# Minibinder mutations against a YdhG-like protein from Thermosyntropha

Target sequence: MDLSRLLAQKHLYSEERLVEECHTLISRLYPGLAVRWAKIYGKRWAFIKGNQEGLSLHAEKYQLSPHIGIILDNPEAISPEDKKELLAALKECFNHGTG

Starting binder: QIISPYYEIRALLVGDTLFVAIYLKKLDKYIINTYRLIGNVFVPEFLPFEIPGNGLSAEEAVRQEVEEGAPEVEEYRRDRQ

The target is a YdhG-like domain-containing protein from Thermosyntropha, possibly just one domain of it. The 81-residue binder sits against two target strands and the loop between them, where Lys39, Lys43 and Arg44 offer positive charge and Tyr41, Trp45 and Ala46 offer packing surface. The binder meets this site with strands 4 and 5, their connecting loop and its helix.

All structures and effects described here are computational predictions, not measurements. Each variant is made from the best design so far, the parent, and compared with it.

## F46R

Binder Phe46, on strand 4, packs against target Arg44, Trp45 and Ala46. With arginine in its place, predicted affinity decreases sharply, and the mutation is dropped. No reliable binding arrangement emerges. Losing the ring and adding a positive charge beside target Arg44 probably both hurt.

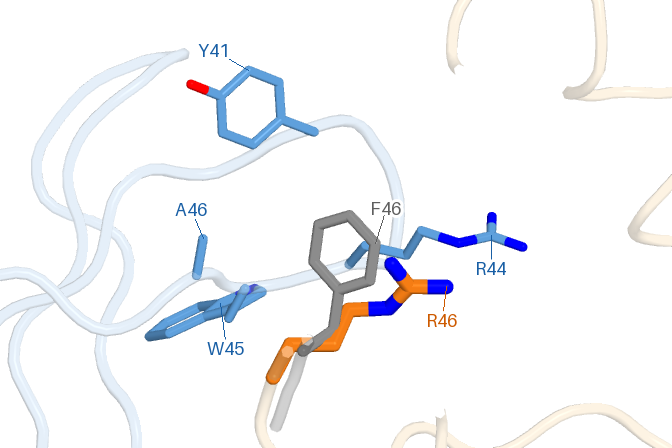
F46R on the parent's pose near target Tyr41, Arg44, Trp45 and Ala46, with the old side chain gray, the new one orange and target residues blue. Each close-up shows one of several predicted models, with close polar atoms joined by dashes; the text counts only contacts that most of the models share.

## F46Y

This mutation adds a hydroxyl to the same binder ring that lies against target Arg44, Trp45 and Ala46. The variant is a poorer predicted binder, so phenylalanine stays. Tyr46 keeps only the Arg44 contact here, suggesting that a polar tip is awkward to accommodate in this spot.

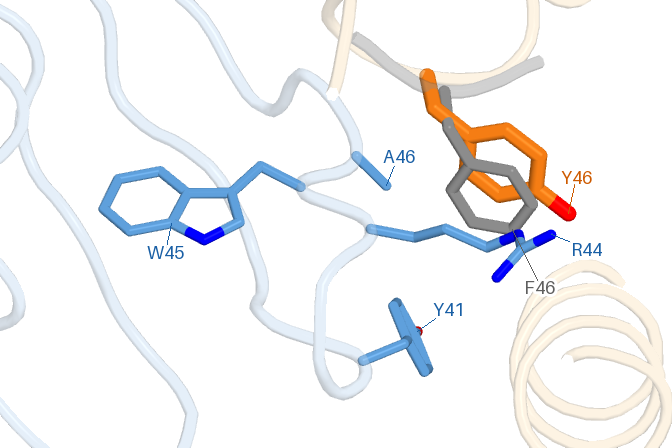
F46Y with target Tyr41, Arg44, Trp45 and Ala46.

## E65L

Glu65, on the binder's helix, packs against target Lys43 and Arg44 and forms salt bridges with both. Leucine brings a large decrease in predicted affinity and is not kept. The complex cannot be placed with confidence, most likely because a hydrocarbon side chain offers the two positive groups no partner.

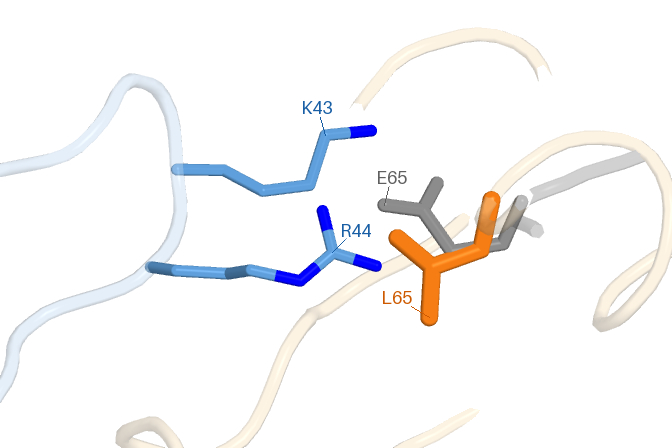
E65L on the parent's pose, with target Lys43 and Arg44.

## F49W

Binder Phe49, on strand 5, rests against target Lys43 and Arg44. Enlarging it to tryptophan leaves predicted affinity about the same, and the parent stands. Trp49 packs on the same pair, so there seems to be room for a bigger ring but no reward. Binder Glu65 trades its packing and salt bridge with Arg44 for a backbone hydrogen bond, while keeping its bridge to Lys43.

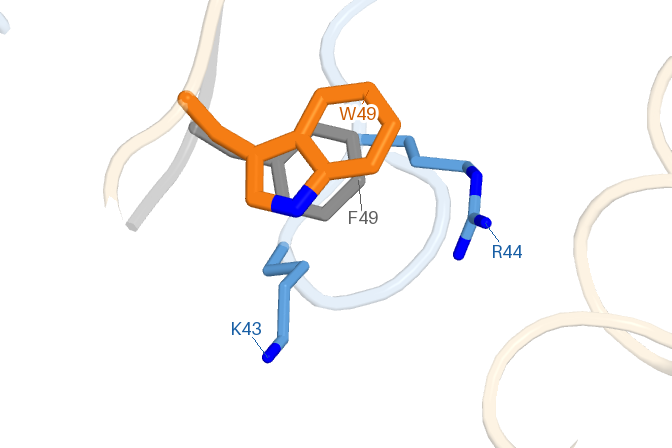
F49W beside target Lys43 and Arg44.

## D79V

Near the end of the binder's helix, Asp79 forms a salt bridge with target Lys39 and both hydrogen-bonds to and packs against target Tyr41. Valine makes a poorer predicted binder and is set aside. It only grazes Tyr41 and can make neither polar interaction, which probably accounts for the loss.

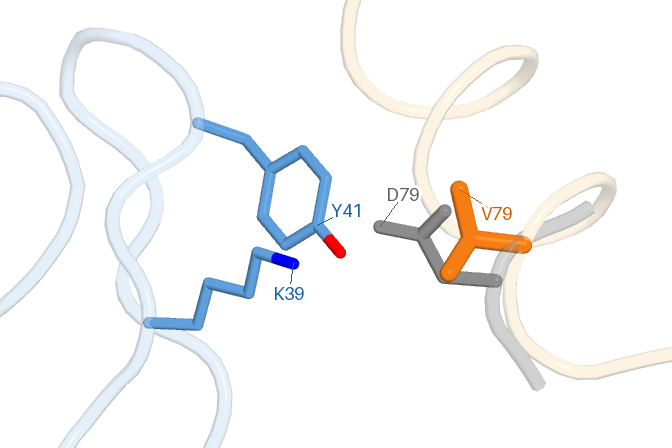
D79V with target Lys39 and Tyr41.

## E75H

Binder Glu75, also on the helix, packs against target Tyr41. Predicted affinity is essentially unchanged with histidine, and the parent is retained. His75 makes the same contact, which suggests that this position supplies surface for the tyrosine and has little need of a negative charge.

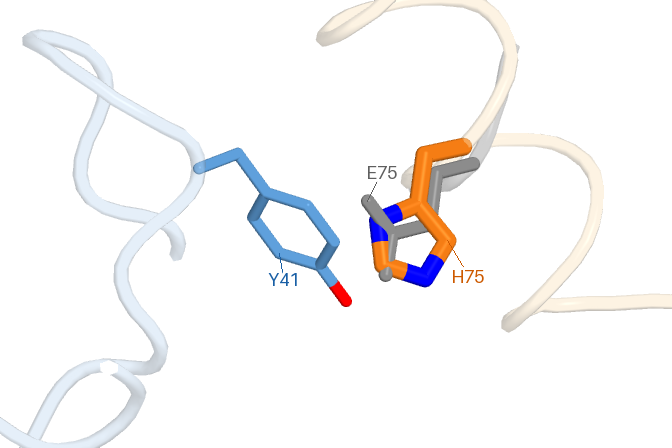
E75H next to target Tyr41.

## I51R

Ile51, on binder strand 5, packs against target Lys43. The arginine variant is a comparable predicted binder and does not replace the parent. Arg51 puts like charge near Lys43, and binder Glu65 loses its packing and salt bridge with that lysine. New hydrogen bonds may compensate: binder Thr34 reaches target Arg44, and binder Glu72 reaches the Lys43 backbone.

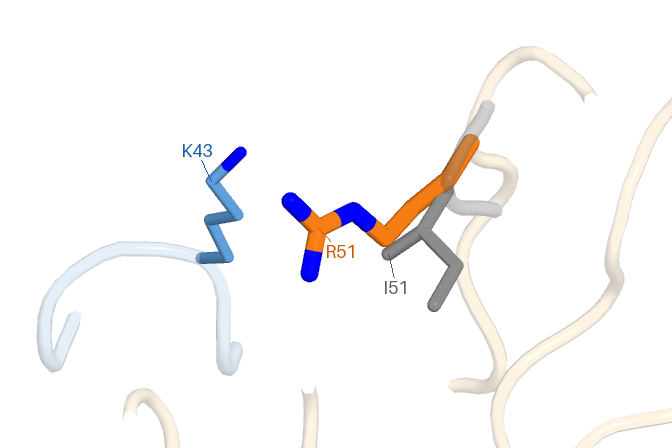
I51R and target Lys43, with the old binder laid onto the new pose.

## D79N

Binder Asp79, the partner of target Lys39 and Tyr41, becomes a neutral amide of similar size. Predicted affinity decreases, so aspartate stays. Asn79 still hydrogen-bonds to Tyr41 but loses the packing and the Lys39 salt bridge. Together with the valine result, this suggests that the charge matters and a hydrogen bond alone is not enough.

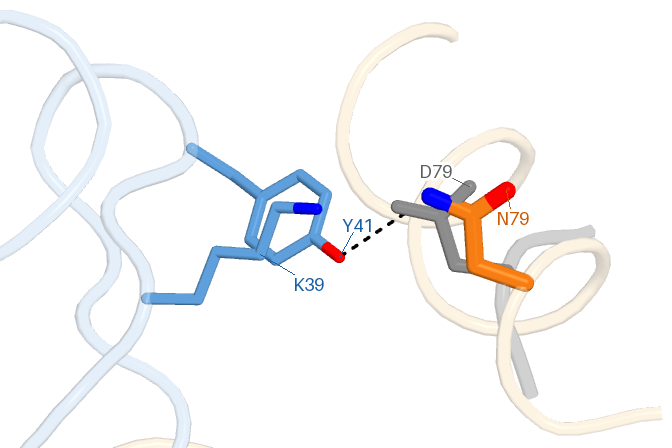
D79N with target Lys39 and Tyr41.

## F49T, E72D and D79E

In the parent, binder Phe49 packs on target Lys43 and Arg44, Glu72 packs on target Tyr41, and Asp79 engages target Lys39 and Tyr41. Changing all three gives a poorer predicted binder, and the set is dropped.

Thr49 packs on Lys43 and hydrogen-bonds to its backbone but leaves Arg44, on which binder Glu65 also stops packing. Asp72 and Glu79 keep their predecessors' contacts, and new polar links appear, including a salt bridge from binder Glu68 to Lys43. Thinner packing around Arg44 could contribute, but no single mutation can be blamed.

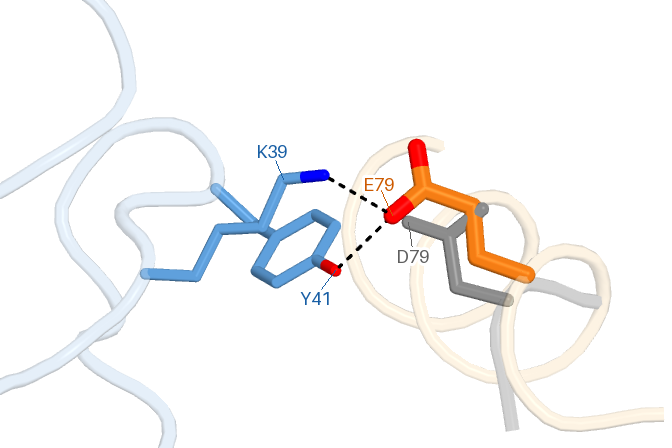
D79E, one of the three mutations, with target Lys39 and Tyr41.

## L27E, G69A and D79E

Binder Leu27 lies in a loop with no lasting target contact, helix residue Gly69 just brushes target Arg44, and Asp79 pairs with target Lys39 and Tyr41. Predicted affinity decreases with this combination, leaving the parent in place.

Glu27 makes no steady contact, and Glu79 preserves the aspartate's interactions. Ala69 packs on Arg44, while binder Glu65 and Val73 stop doing so and Glu65 also loses packing on target Lys43. Binder Glu68 again bridges to Lys43. The added methyl may crowd its neighbors, or the longer acid at 79, shared with the previous variant, may fit less well. Neither effect is isolated.

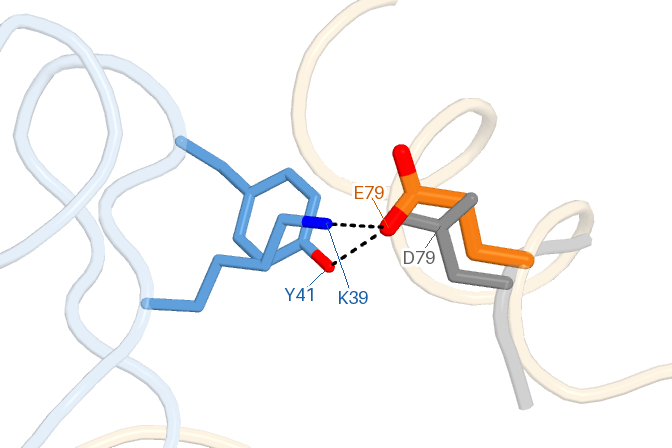
D79E in this combination, with target Lys39 and Tyr41.

## E65K

This mutation reverses the charge of binder Glu65, which bridges to target Lys43 and Arg44. The result is a far poorer predicted binder and is discarded. As with leucine, no dependable pose is found. The shared loss of the carboxylate is the likely cause, with repulsion a possible extra cost for lysine.

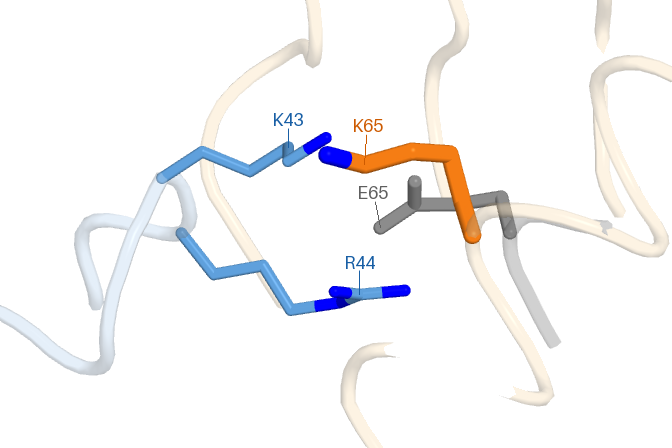
E65K on the parent's pose, with target Lys43 and Arg44.

## E45L

Binder Glu45, on strand 4, makes only glancing contact with target Ala46. Leucine has no appreciable effect on predicted affinity and is not carried forward. Its contact is just as slight, so the side chain probably matters little. Elsewhere, binder Thr34, Glu68 and Glu72 gain polar links to target Lys43 or Arg44, while binder Glu65 and Val73 lose packing there.

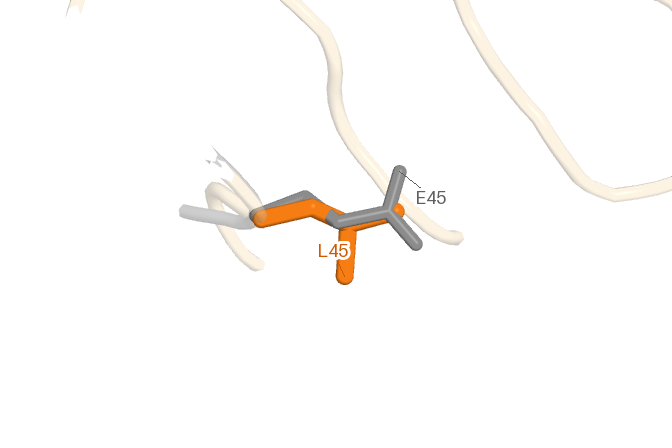
E45L, with no target residue close enough to be drawn.

## Y76I

Tyr76, on the binder's helix, packs against target Tyr41 and Ala46. With isoleucine, predicted affinity decreases, and tyrosine is retained. Ile76 touches Tyr41 and Arg44, and the pose shifts. Binder Ile22 gains target Leu55 and binder Pro44 gains target Phe47 and Gln52, but binder Phe49 and Glu65 lose packing at the target's Lys43–Arg44 pair. The long aromatic side chain may help seat the helix in a way that a shorter, branched one cannot.

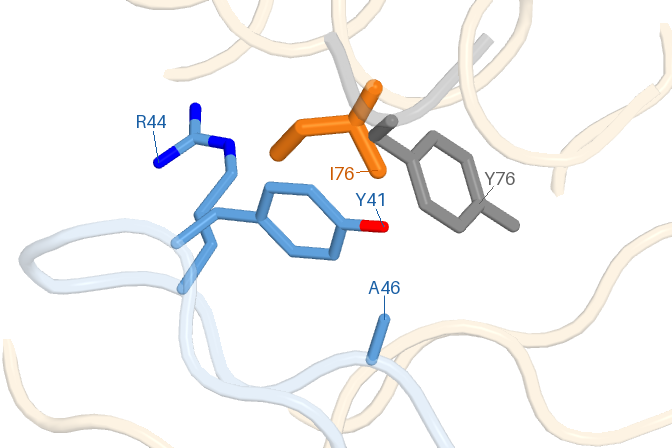
Y76I with target Tyr41, Arg44 and Ala46.

## P48N

Pro48, in the binder loop between strands 4 and 5, lies at the edge of contact with target Lys61. Asparagine makes a better predicted binder, and this variant becomes the parent.

Asn48 hydrogen-bonds to target Arg36 and Ser56, and through its backbone to Lys61. Binder Tyr7 now packs on target Leu55 and Leu57, and binder Ile9 on Leu55. Binder Leu47 gives up packing on target Trp45, and binder Glu65 lets go of target Lys43. Proline has no polar side chain and restricts the backbone, so asparagine plausibly both adds hydrogen bonds and lets the binder settle against the leucines.

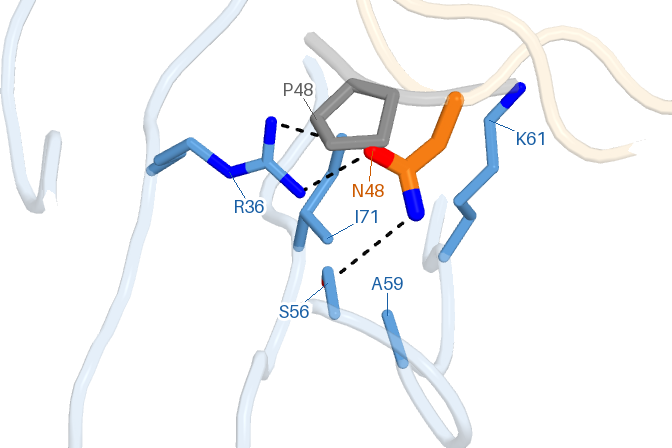
P48N with target Arg36, Ser56, Ala59, Lys61 and Ile71, the old binder laid onto the new pose.

## I2N

Ile2 sits in a loop at the binder's N-terminus and has no persistent contact with the target. Predicted affinity increases with asparagine, which joins P48N in the new parent. Asn2 makes no steady contact either, so the contacts do not explain the gain.

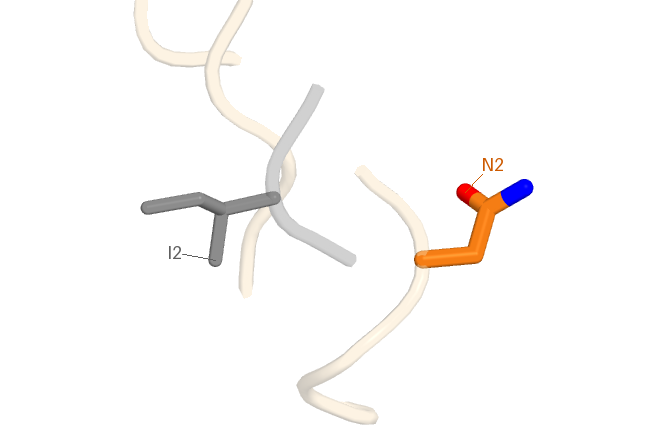
I2N with the old binder laid onto the new pose and no target residue near enough to draw.

## L27E, F49T and E72D

In the current parent, binder Leu27 has no steady target contact and Phe49 packs on target Lys43 and Arg44. Binder Glu72 packs on target Tyr41, Gly42 and Arg44, hydrogen-bonds to the Lys43 backbone and forms a salt bridge with Arg44. The triple variant is a better predicted binder, and all three mutations are carried forward.

Glu27 remains out of contact, and Thr49 only skims Lys43 and Arg44. Asp72 keeps the backbone hydrogen bond and the packing on Tyr41 and Arg44, but loses Gly42 and the salt bridge. These contacts offer no clear reason for the gain, though added negative charge may suit the basic site. Each mutation appeared earlier in a poorer combination, on a different parent and alongside D79E, so context seems to matter.

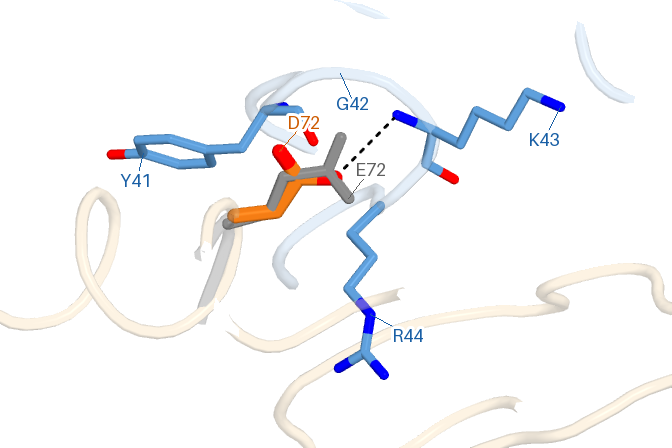
E72D, one of the three mutations, with target Tyr41, Gly42, Lys43 and Arg44.

## F46Y, E65Q and V73I

Binder Phe46 now packs on target Arg44 and Ala46, Glu65 forms a salt bridge with Arg44, and helix residue Val73 has no steady target contact. Predicted affinity decreases steeply when all three change, and the parent is kept.

Tyr46 retains both contacts, Ile73 gains none, and binder Asp72 picks up target Gly42. Gln65 packs on Arg44 and makes a backbone hydrogen bond to it, but the salt bridge is gone. That loss is a likely contributor, given the other Glu65 variants. F46Y was also unfavorable alone, however, so the cost cannot be assigned to one mutation.

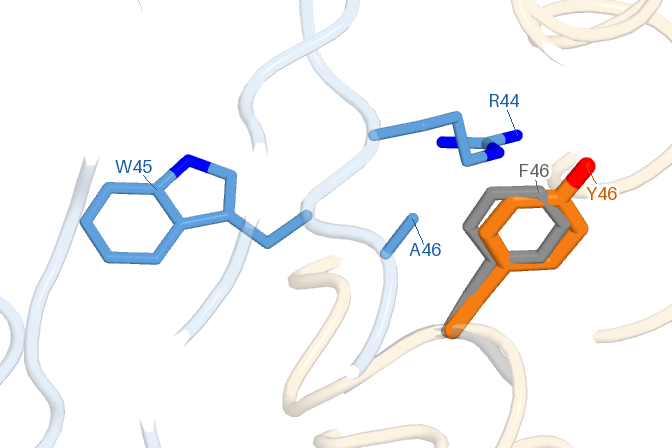
F46Y in this combination, with target Arg44, Trp45 and Ala46.

## The resulting design

The best design overall carries I2N, L27E, P48N, F49T and E72D. It is a far better predicted binder than the starting design, and its interface is modelled with confidence.

Final binder: QNISPYYEIRALLVGDTLFVAIYLKKEDKYIINTYRLIGNVFVPEFLNTEIPGNGLSAEEAVRQEVEEGAPDVEEYRRDRQ

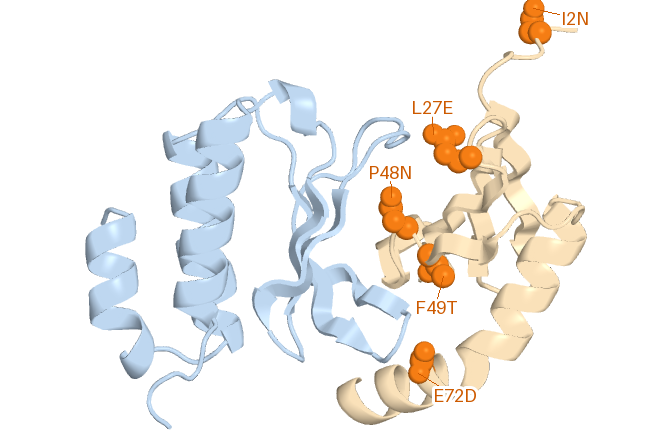
The whole final complex, with the target pale blue, the binder pale orange and side chains that differ from the start as orange spheres.

## What this target wants from a binder

The predictions favor acids facing the target's positive charges: binder Glu65 against Arg44 and binder Asp79 against Lys39. They favor aromatic packing from binder Phe46 on target Arg44 and Ala46, and from binder Tyr76 on target Tyr41 and Ala46. Binder Asp72 and Glu75 also pack around Tyr41, although position 75 accepts histidine.

At binder position 48, the predictions prefer asparagine, which hydrogen-bonds to target Arg36 and Lys61, over proline. Nearby, the backbones of binder Glu45 and Leu47 pair with target Phe47 and Trp45, respectively. Binder Tyr7 and Ile22 cover target Leu55 and Leu57, and binder Leu47 packs on target Arg36, Phe47 and Ile71. These nonpolar contacts look useful, but the three binder residues were never mutated.

Binder side chains 45, 49 and 51 appear tolerant. The changes the predictions argue against are removing the negative charge at 65 or 79, putting arginine or tyrosine at 46, and trading the ring at 76 for isoleucine. Glutamate at 79 also warrants caution, since it appears only in poorer combinations.